A glutamate on an exposed helix was the landmark of this site: in the starting model, one nanobody loop wrapped around it while a framework lysine paired with its charge. It belongs to a type II toxin-antitoxin mRNA interferase toxin of the RelE/StbE family, from Verrucomicrobiota.

Target sequence: MKTPRYDVEIGSNAQKQTDSLDAVIGASIERKILWLSENASSLIHRRLVGMPRNLEGLCKVRLGDYRILYWIYPEKKLIRIYRVQHRSEVYRDF

Starting nanobody (VHH, 123 residues): EVQLVESGGGLVQPGGSLRLSCAASGFYFLFYDMSWVRQAPGKGLEWVATISSGGSKIDYVDSVKGRFTISRDNAKKSLYLQMNSLRAEDTAVYYCAAGEWSDRSGRRGMTYRGQGTLVTVSS

Computed backbone of the complex, before any changes:
Amino acid sequence: MKTPRYDVEIGSNAQKQTDSLDAVIGASIERKILWLSENASSLIHRRLVGMPRNLEGLCKVRLGDYRILYWIYPEKKLIRIYRVQHRSEVYRDF
Amino acid sequence: EVQLVESGGGLVQPGGSLRLSCAASGFYFLFYDMSWVRQAPGKGLEWVATISSGGSKIDYVDSVKGRFTISRDNAKKSLYLQMNSLRAEDTAVYYCAAGEWSDRSGRRGMTYRGQGTLVTVSS
Repeated sequence: MKTPRYDVEIGSNAQKQTDSLDAVIGASIERKILWLSENASSLIHRRLVGMPRNLEGLCKVRLGDYRILYWIYPEKKLIRIYRVQHRSEVYRDF
Repeated sequence: EVQLVESGGGLVQPGGSLRLSCAASGFYFLFYDMSWVRQAPGKGLEWVATISSGGSKIDYVDSVKGRFTISRDNAKKSLYLQMNSLRAEDTAVYYCAAGEWSDRSGRRGMTYRGQGTLVTVSS
């Protein structure tokens, strides 16, 4: 039986980052986020370590050269997208 | 270019059924709550139903509860409204809208709205 789908909230920065991408890449990001929302209950979410308090619990998923940073709230069935960044930019932060 | 294109309207007798569809393009459909709103002849816009981005939260105006079913297919970027047990007072132009449409206690802007599809319920 398929698990319940999570809702997606996109932060303003993540939306701007996604909107700035080439249309083909942006569509791939959207499909990956859809996949994440559909599979959230069955996935092991890769939590980042050493984050400051305002970023506690932040998770990462990969899509080619891009990283999607997000929080997951199982009690609300919600995924909140924090950033969509090229791997070179995410590297500087972590 | 953002597009929301409604279809499936028409003339139907009271008690009949229609299924409305809305095809979305030009924006990231997954990131939006989606709504149906309607406008009866000579009246203002009335919110009908809203479905959250993942489909986990759905709400309806009281007058359509039990008769209408909102759904979405995020892979196809489509929004649907199944309308059963139609009544004369359901006659309106129905619009697909992206963004939240608040309940009776508040107002929220629609980010995008389509051109509408006419539903006429008449004997």

Every structure and every effect on binding here came from computation, not from measurement. Numbering runs sequentially along each chain and follows no antibody scheme.

At the start, the binder's CDR1 lay against the helix. Its Y28 rested on target T18, G26 and E30, the glutamate in question, while its L30 and F31 covered a neighboring hydrophobic patch. The backbones of binder F29 and L30 hydrogen-bonded to target E30. From the framework, binder K77 formed a salt bridge with that glutamate, and binder N74 leaned on target L34.

CDR2 met a target strand. Binder S52 and S56 and the backbones of G54 and G55 hydrogen-bonded to target D7, while binder S53 bonded to the backbone of target V8. Each candidate was built from and compared with the best design so far, which I call the reference.

G54Y, if tested, should come out far behind the reference. Binder G54 had offered its backbone to target D7, and with tyrosine there, the complex could not be modelled reliably. Glycine takes little room and allows backbone angles that other residues resist, so the ring may have crowded the strand or distorted the CDR2 turn.

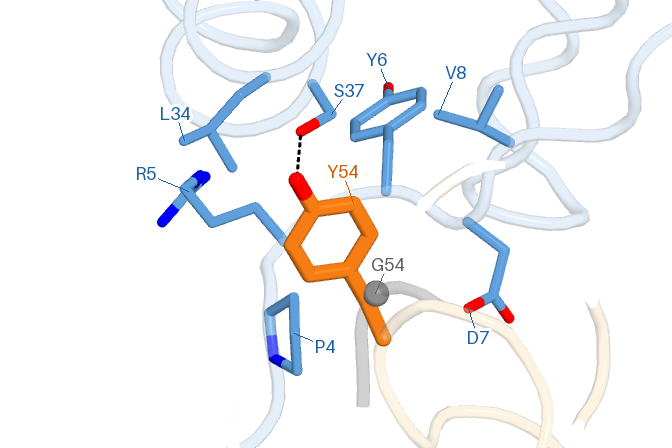
G54Y near target R5, D7, V8 and L34, with the old side chain in gray, the new one in orange and target residues in blue. Here and below, any dashes link polar atoms that lie close in one sampled model; the description keeps to bonds found in a majority of the models.

Following Y28D, the complex was predicted to be much less stable. The binder's tyrosine had spanned target T18, G26 and E30, whereas the aspartate variant had no trustworthy placement. Aspartate lacks the ring's broad surface and would put a negative charge near target E30, either of which could have hurt.

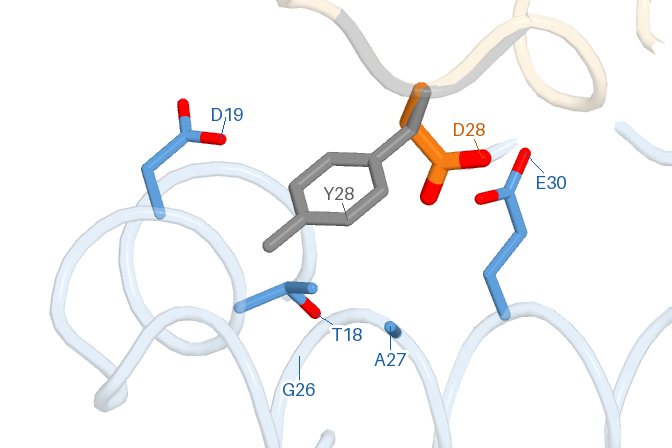
Y28D laid onto the earlier design's pose, beside target T18, G26 and E30.

Predicted affinity after Y28N with G54S: greatly reduced. The pair removed both the binder's ring on the helix and its glycine next to target D7, and the resulting model was too uncertain to show new contacts. Neither replacement was charged or large, but because they came together, the loss could not be divided between them.

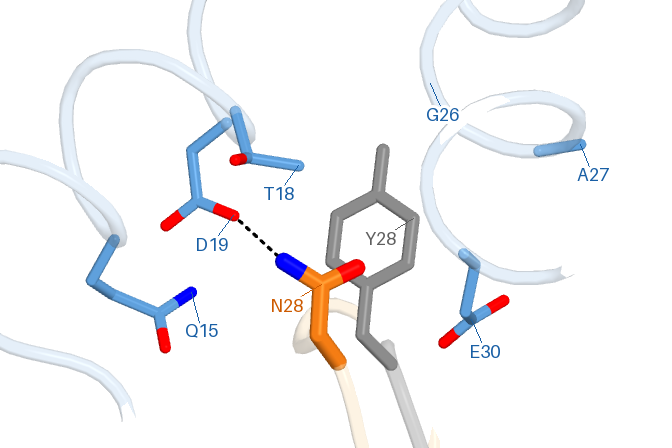
Y28N among target T18, D19, G26 and E30.

With Y28Q and F31N, the binder's modelled hold on the target loosened sharply. Binder Y28 had covered the helix surface and F31 had rested on target I10 and I33, but no dependable arrangement emerged with amides in their places. My reading is that polar side chains were poor substitutes for rings on these surfaces, though neither edit was isolated.

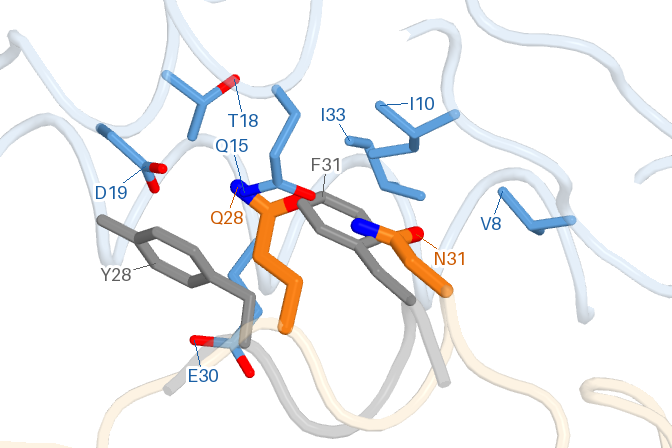
Y28Q and F31N with target I10, T18, E30 and I33.

S53F with S56D was computed to be strongly unfavorable for binding. The binder's serines had hydrogen-bonded to the backbone of target V8 and to target D7, respectively, and the variant found no convincing fit. Phenylalanine has no hydroxyl to keep the first bond, and aspartate would probably repel D7, so both edits were suspects.

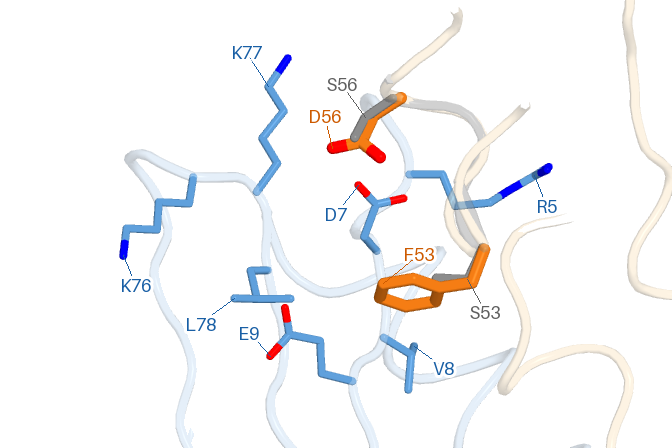
S53F and S56D laid onto the earlier design's pose, near target D7, V8, E9 and K77.

If S53F alone were made, the binder would be expected to bind far worse. Its position on the target was again unresolved, so this edit was damaging even without S56D. Binder S53 had sat close enough to bond with the backbone of target V8, and a bulky ring there likely sacrificed the bond and obstructed the loop's approach.

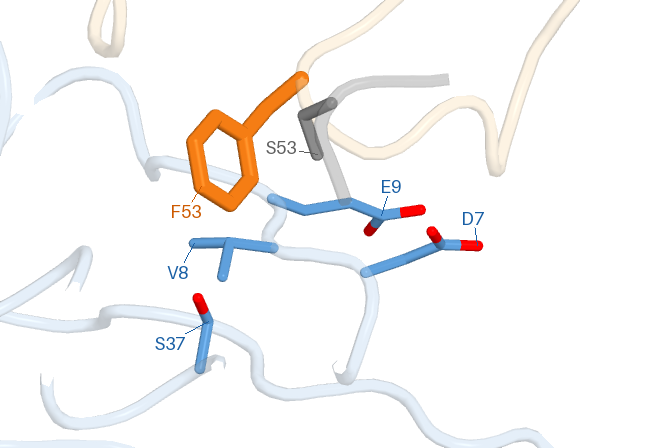
S53F beside target D7, V8, E9 and S37.

Put to the test, G54M should trail the reference by a wide margin. In place of the binder's backbone bond to target D7, there was no reliable geometry to inspect. Methionine is flexible and slimmer than tyrosine, so the trouble at this position seemed to extend beyond rigid rings.

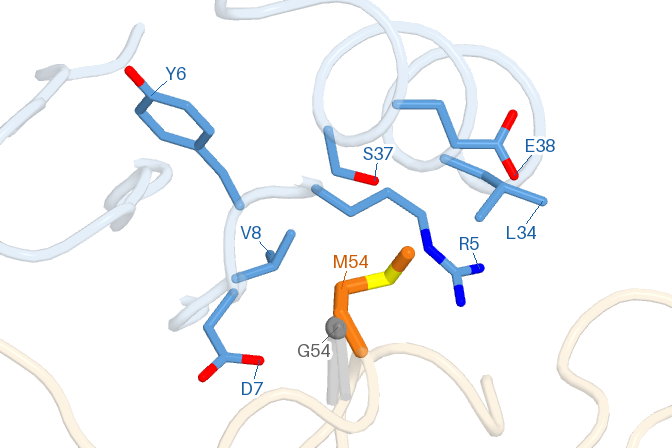
G54M with target R5, D7, V8 and L34 around it.

Following S56R, the modelled complex was more stable. Binder S56 had hydrogen-bonded to target D7. The arginine instead reached the backbone of target R5 and lay against target Y6, D7 and K77. Arginine combines a long stem that can pack with a tip that donates hydrogen bonds, and that reach probably let it use surface unavailable to serine. Its positive charge may also have suited the nearby D7, although no salt bridge was seen. S56R was carried forward into the new reference.

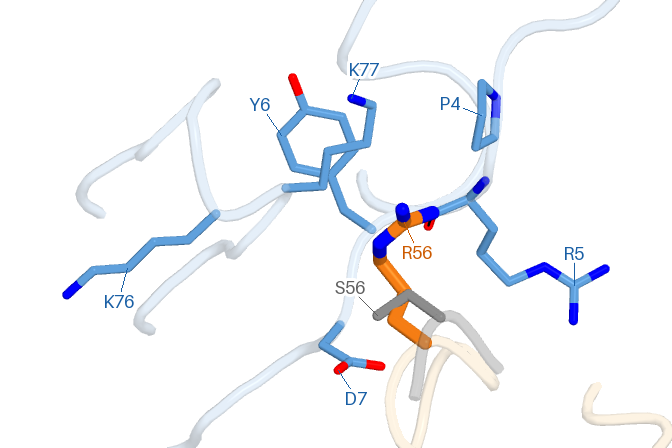
S56R alongside target R5, Y6, D7 and K77.

Expected affinity after L30R: sharply reduced. Binder L30 had nestled among target V8, E30, I33 and L34 while its backbone bonded to E30, and the arginine variant could not be placed with any certainty. A nearby glutamate can make arginine look attractive, but this side chain faced mostly hydrocarbon, where burying a charge was probably too costly.

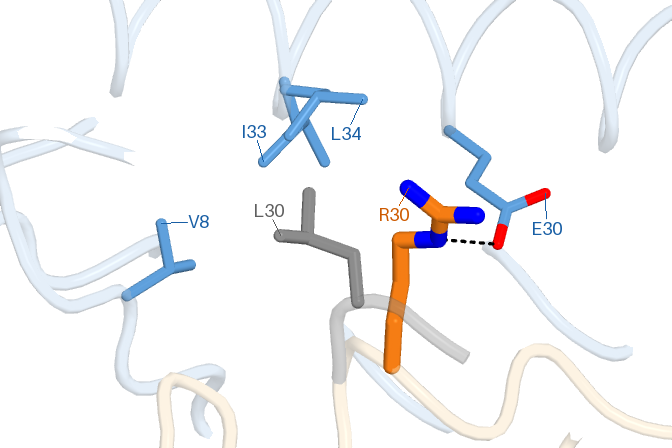
L30R amid target V8, E30, I33 and L34.

With Y28G and Y32F, the predicted grip on the target became much looser. Glycine kept none of the contacts of binder Y28, and binder F32 lost the faint touch that Y32 had made on target Q15. The backbone bonds from binder F29 and L30 to target E30 also disappeared, along with the packing of L30 against it, although binder F31 gained contact with target V8. The ring at 28 may have helped seat the whole loop, but this pair could not establish that.

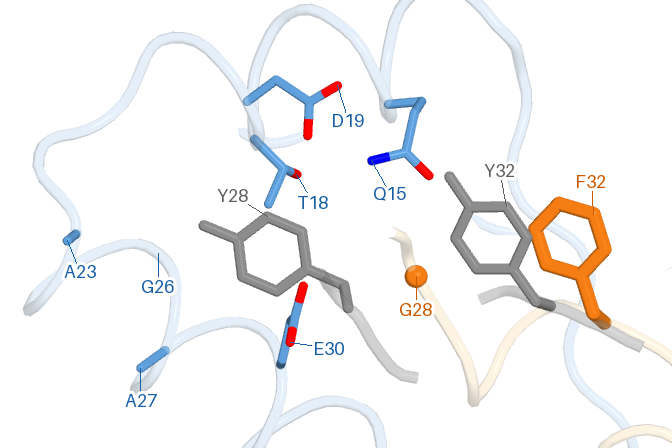
Y28G and Y32F near target Q15, T18, G26 and E30.

F31M with G54L was predicted to be highly unfavorable for binding. Binder M31 kept the contacts with target I10, T18 and I33 that phenylalanine made in the reference, and added packing and a backbone bond to target Q15. Binder L54 touched target V8, and its backbone bonded to target R5 in place of D7. Binder Y28 also picked up target D19 and the backbones of L21 and D22.

Against those gains, binder L30 left target L34, binder S53 lost its bond to target V8, and binder G55 lost its bond to target D7. This looked like a shifted interface whose new contacts did not repay the old ones. The earlier edits at 54 cast suspicion on leucine, but F31M was never tried alone.

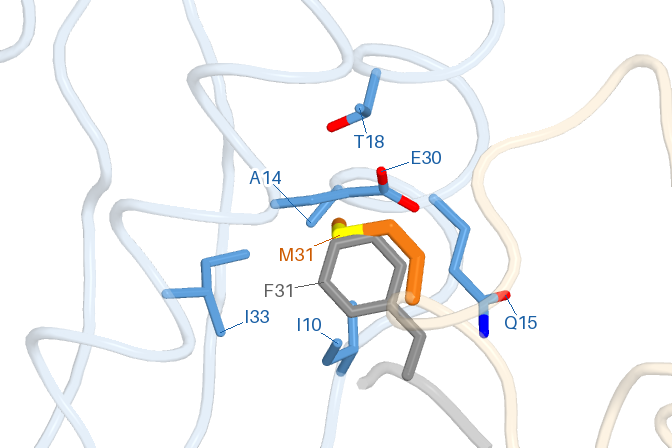
F31M beside target I10, Q15, T18 and I33.

If G55S and E100P were made, the binder should bind the target better. Binder G55 had made a backbone bond to target D7, whereas serine only grazed target R5 and D7. Binder position 100, in CDR3, had no lasting contact as either glutamate or proline, so the contacts did not explain the gain. Proline may have stiffened CDR3, but neither edit could be credited separately. Both joined S56R in the reference.

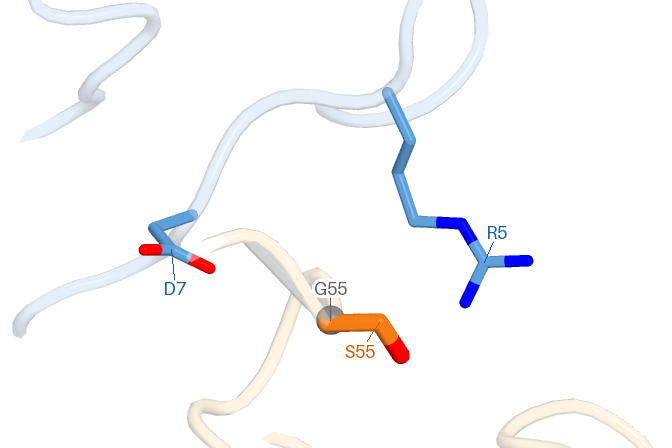
G55S next to target R5 and D7.

Y28R, if tested, should finish behind the reference. The binder's arginine still lay against target G26 and E30 and added a salt bridge to E30, while binder Y32 gained a hydrogen bond to target Q15. Contact between position 28 and target T18 was lost, however. The new polar bonds apparently fell short of replacing a flat ring across the helix, perhaps because binder K77 already supplied a partner for the glutamate.

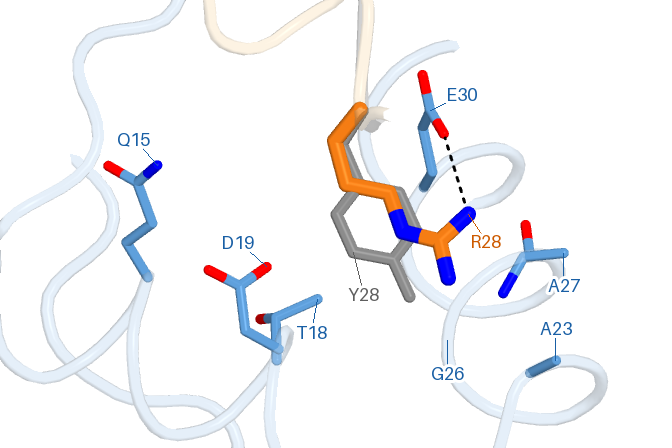
Y28R with target Q15, T18, G26 and E30.

Following Y28N on its own, the computed complex was far less stable. The binder's asparagine hydrogen-bonded to target E30 but gave up the tyrosine's packing across target T18, G26 and E30. As with arginine, covering the helix seemed to matter more than bonding to the glutamate, and this shorter side chain covered less.

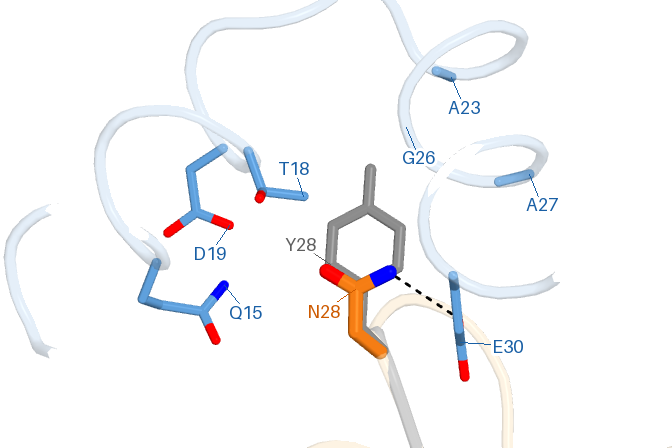
Y28N facing target T18, G26, A27 and E30.

Modelled affinity after Y28N with R56S: much reduced. Binder N28 touched only target E30, and binder F31 lost contact with target T18. Serine at binder position 56 recovered its bond to target D7 but surrendered arginine's reach to target R5, Y6 and K77. Both changes ran against the earlier single-edit comparisons, so both plausibly contributed.

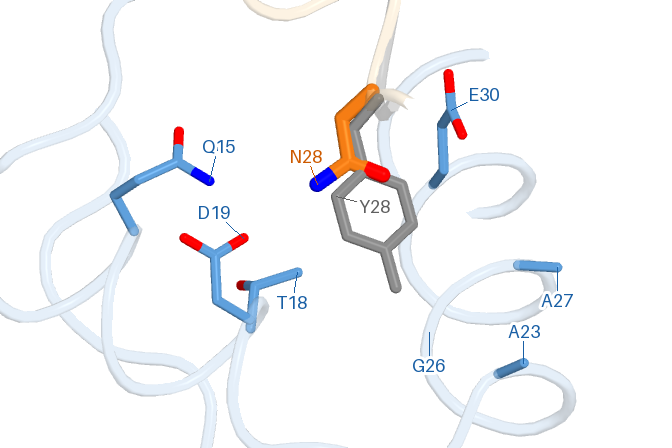
Y28N in the vicinity of target Q15, T18, G26 and E30.

With D33V, the binder's predicted hold on the target tightened. Neither aspartate nor valine at this CDR1 position kept up any contact with the target. The difference appeared in CDR3, where binder W101 now packed against target E9 and hydrogen-bonded to the backbone of target I10. The effect was presumably indirect: valine may have given the tryptophan a better neighbor, or removing a negative charge may have eased the approach to E9. D33V was added to the reference.

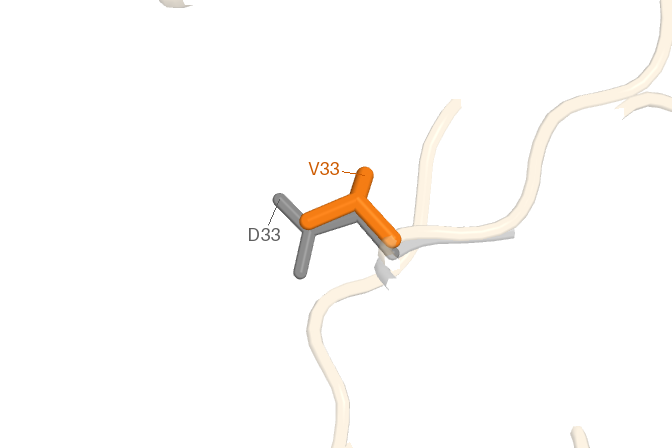
D33V on the binder, with no target residue close enough to be drawn.

Y28N with R56S, now on the reference carrying V33, was calculated to be very unfavorable for binding. Binder N28 touched and hydrogen-bonded to target E30 but did not reach T18 or G26. Binder S56 again traded arginine's wider contacts for a bond to target D7, and binder N74 came away from target L34. The gain from D33V evidently did not make this pair of edits tolerable.

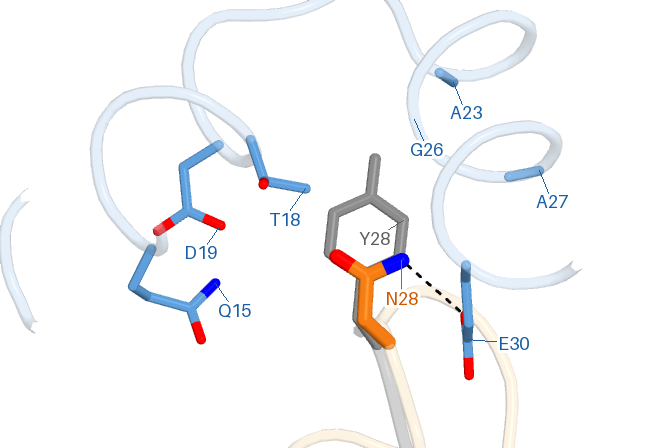
Y28N shown with target T18, A23, G26 and E30.

The best design overall carried D33V, G55S, S56R and E100P. It was predicted to bind far better than the starting nanobody, and its interface was modelled with confidence.

Final sequence: EVQLVESGGGLVQPGGSLRLSCAASGFYFLFYVMSWVRQAPGKGLEWVATISSGSRKIDYVDSVKGRFTISRDNAKKSLYLQMNSLRAEDTAVYYCAAGPWSDRSGRRGMTYRGQGTLVTVSS

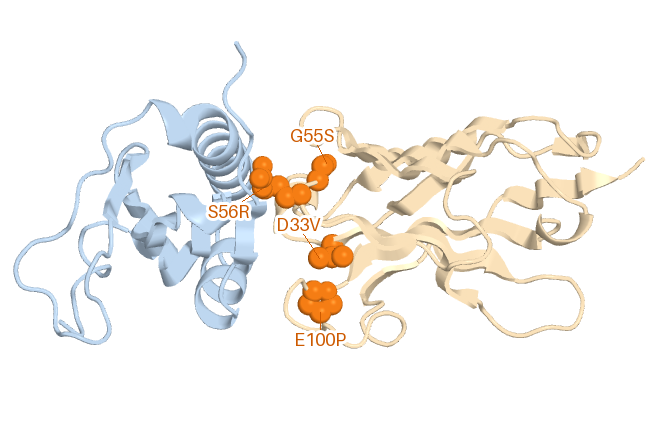
The whole final complex, with the target in pale blue, the binder in pale orange and the side chains from D33V, G55S, S56R and E100P as orange spheres.

On the helix side of this target, the predictions favored broad, largely nonpolar coverage from CDR1. That meant an aromatic ring at binder 28 across target T18, G26 and E30, and leucine at binder 30 among target V8, I33 and L34. Phenylalanine at binder 31 covered target I10, T18 and I33, though it was only ever changed alongside other edits. Target E30 was served by the CDR1 backbone and binder K77.

Along the strand, they favored a compact CDR2, with binder S52, S53 and G54 hydrogen-bonding to target D7 and V8, followed by a long arginine at 56. They also preferred valine to aspartate at binder 33, which went with binder W101 engaging target E9 and I10. Binder S55 and P100 were supported only as a pair. The changes they argued against were short polar or charged replacements at binder 28, a charge at 30, and bulk at 53 or 54.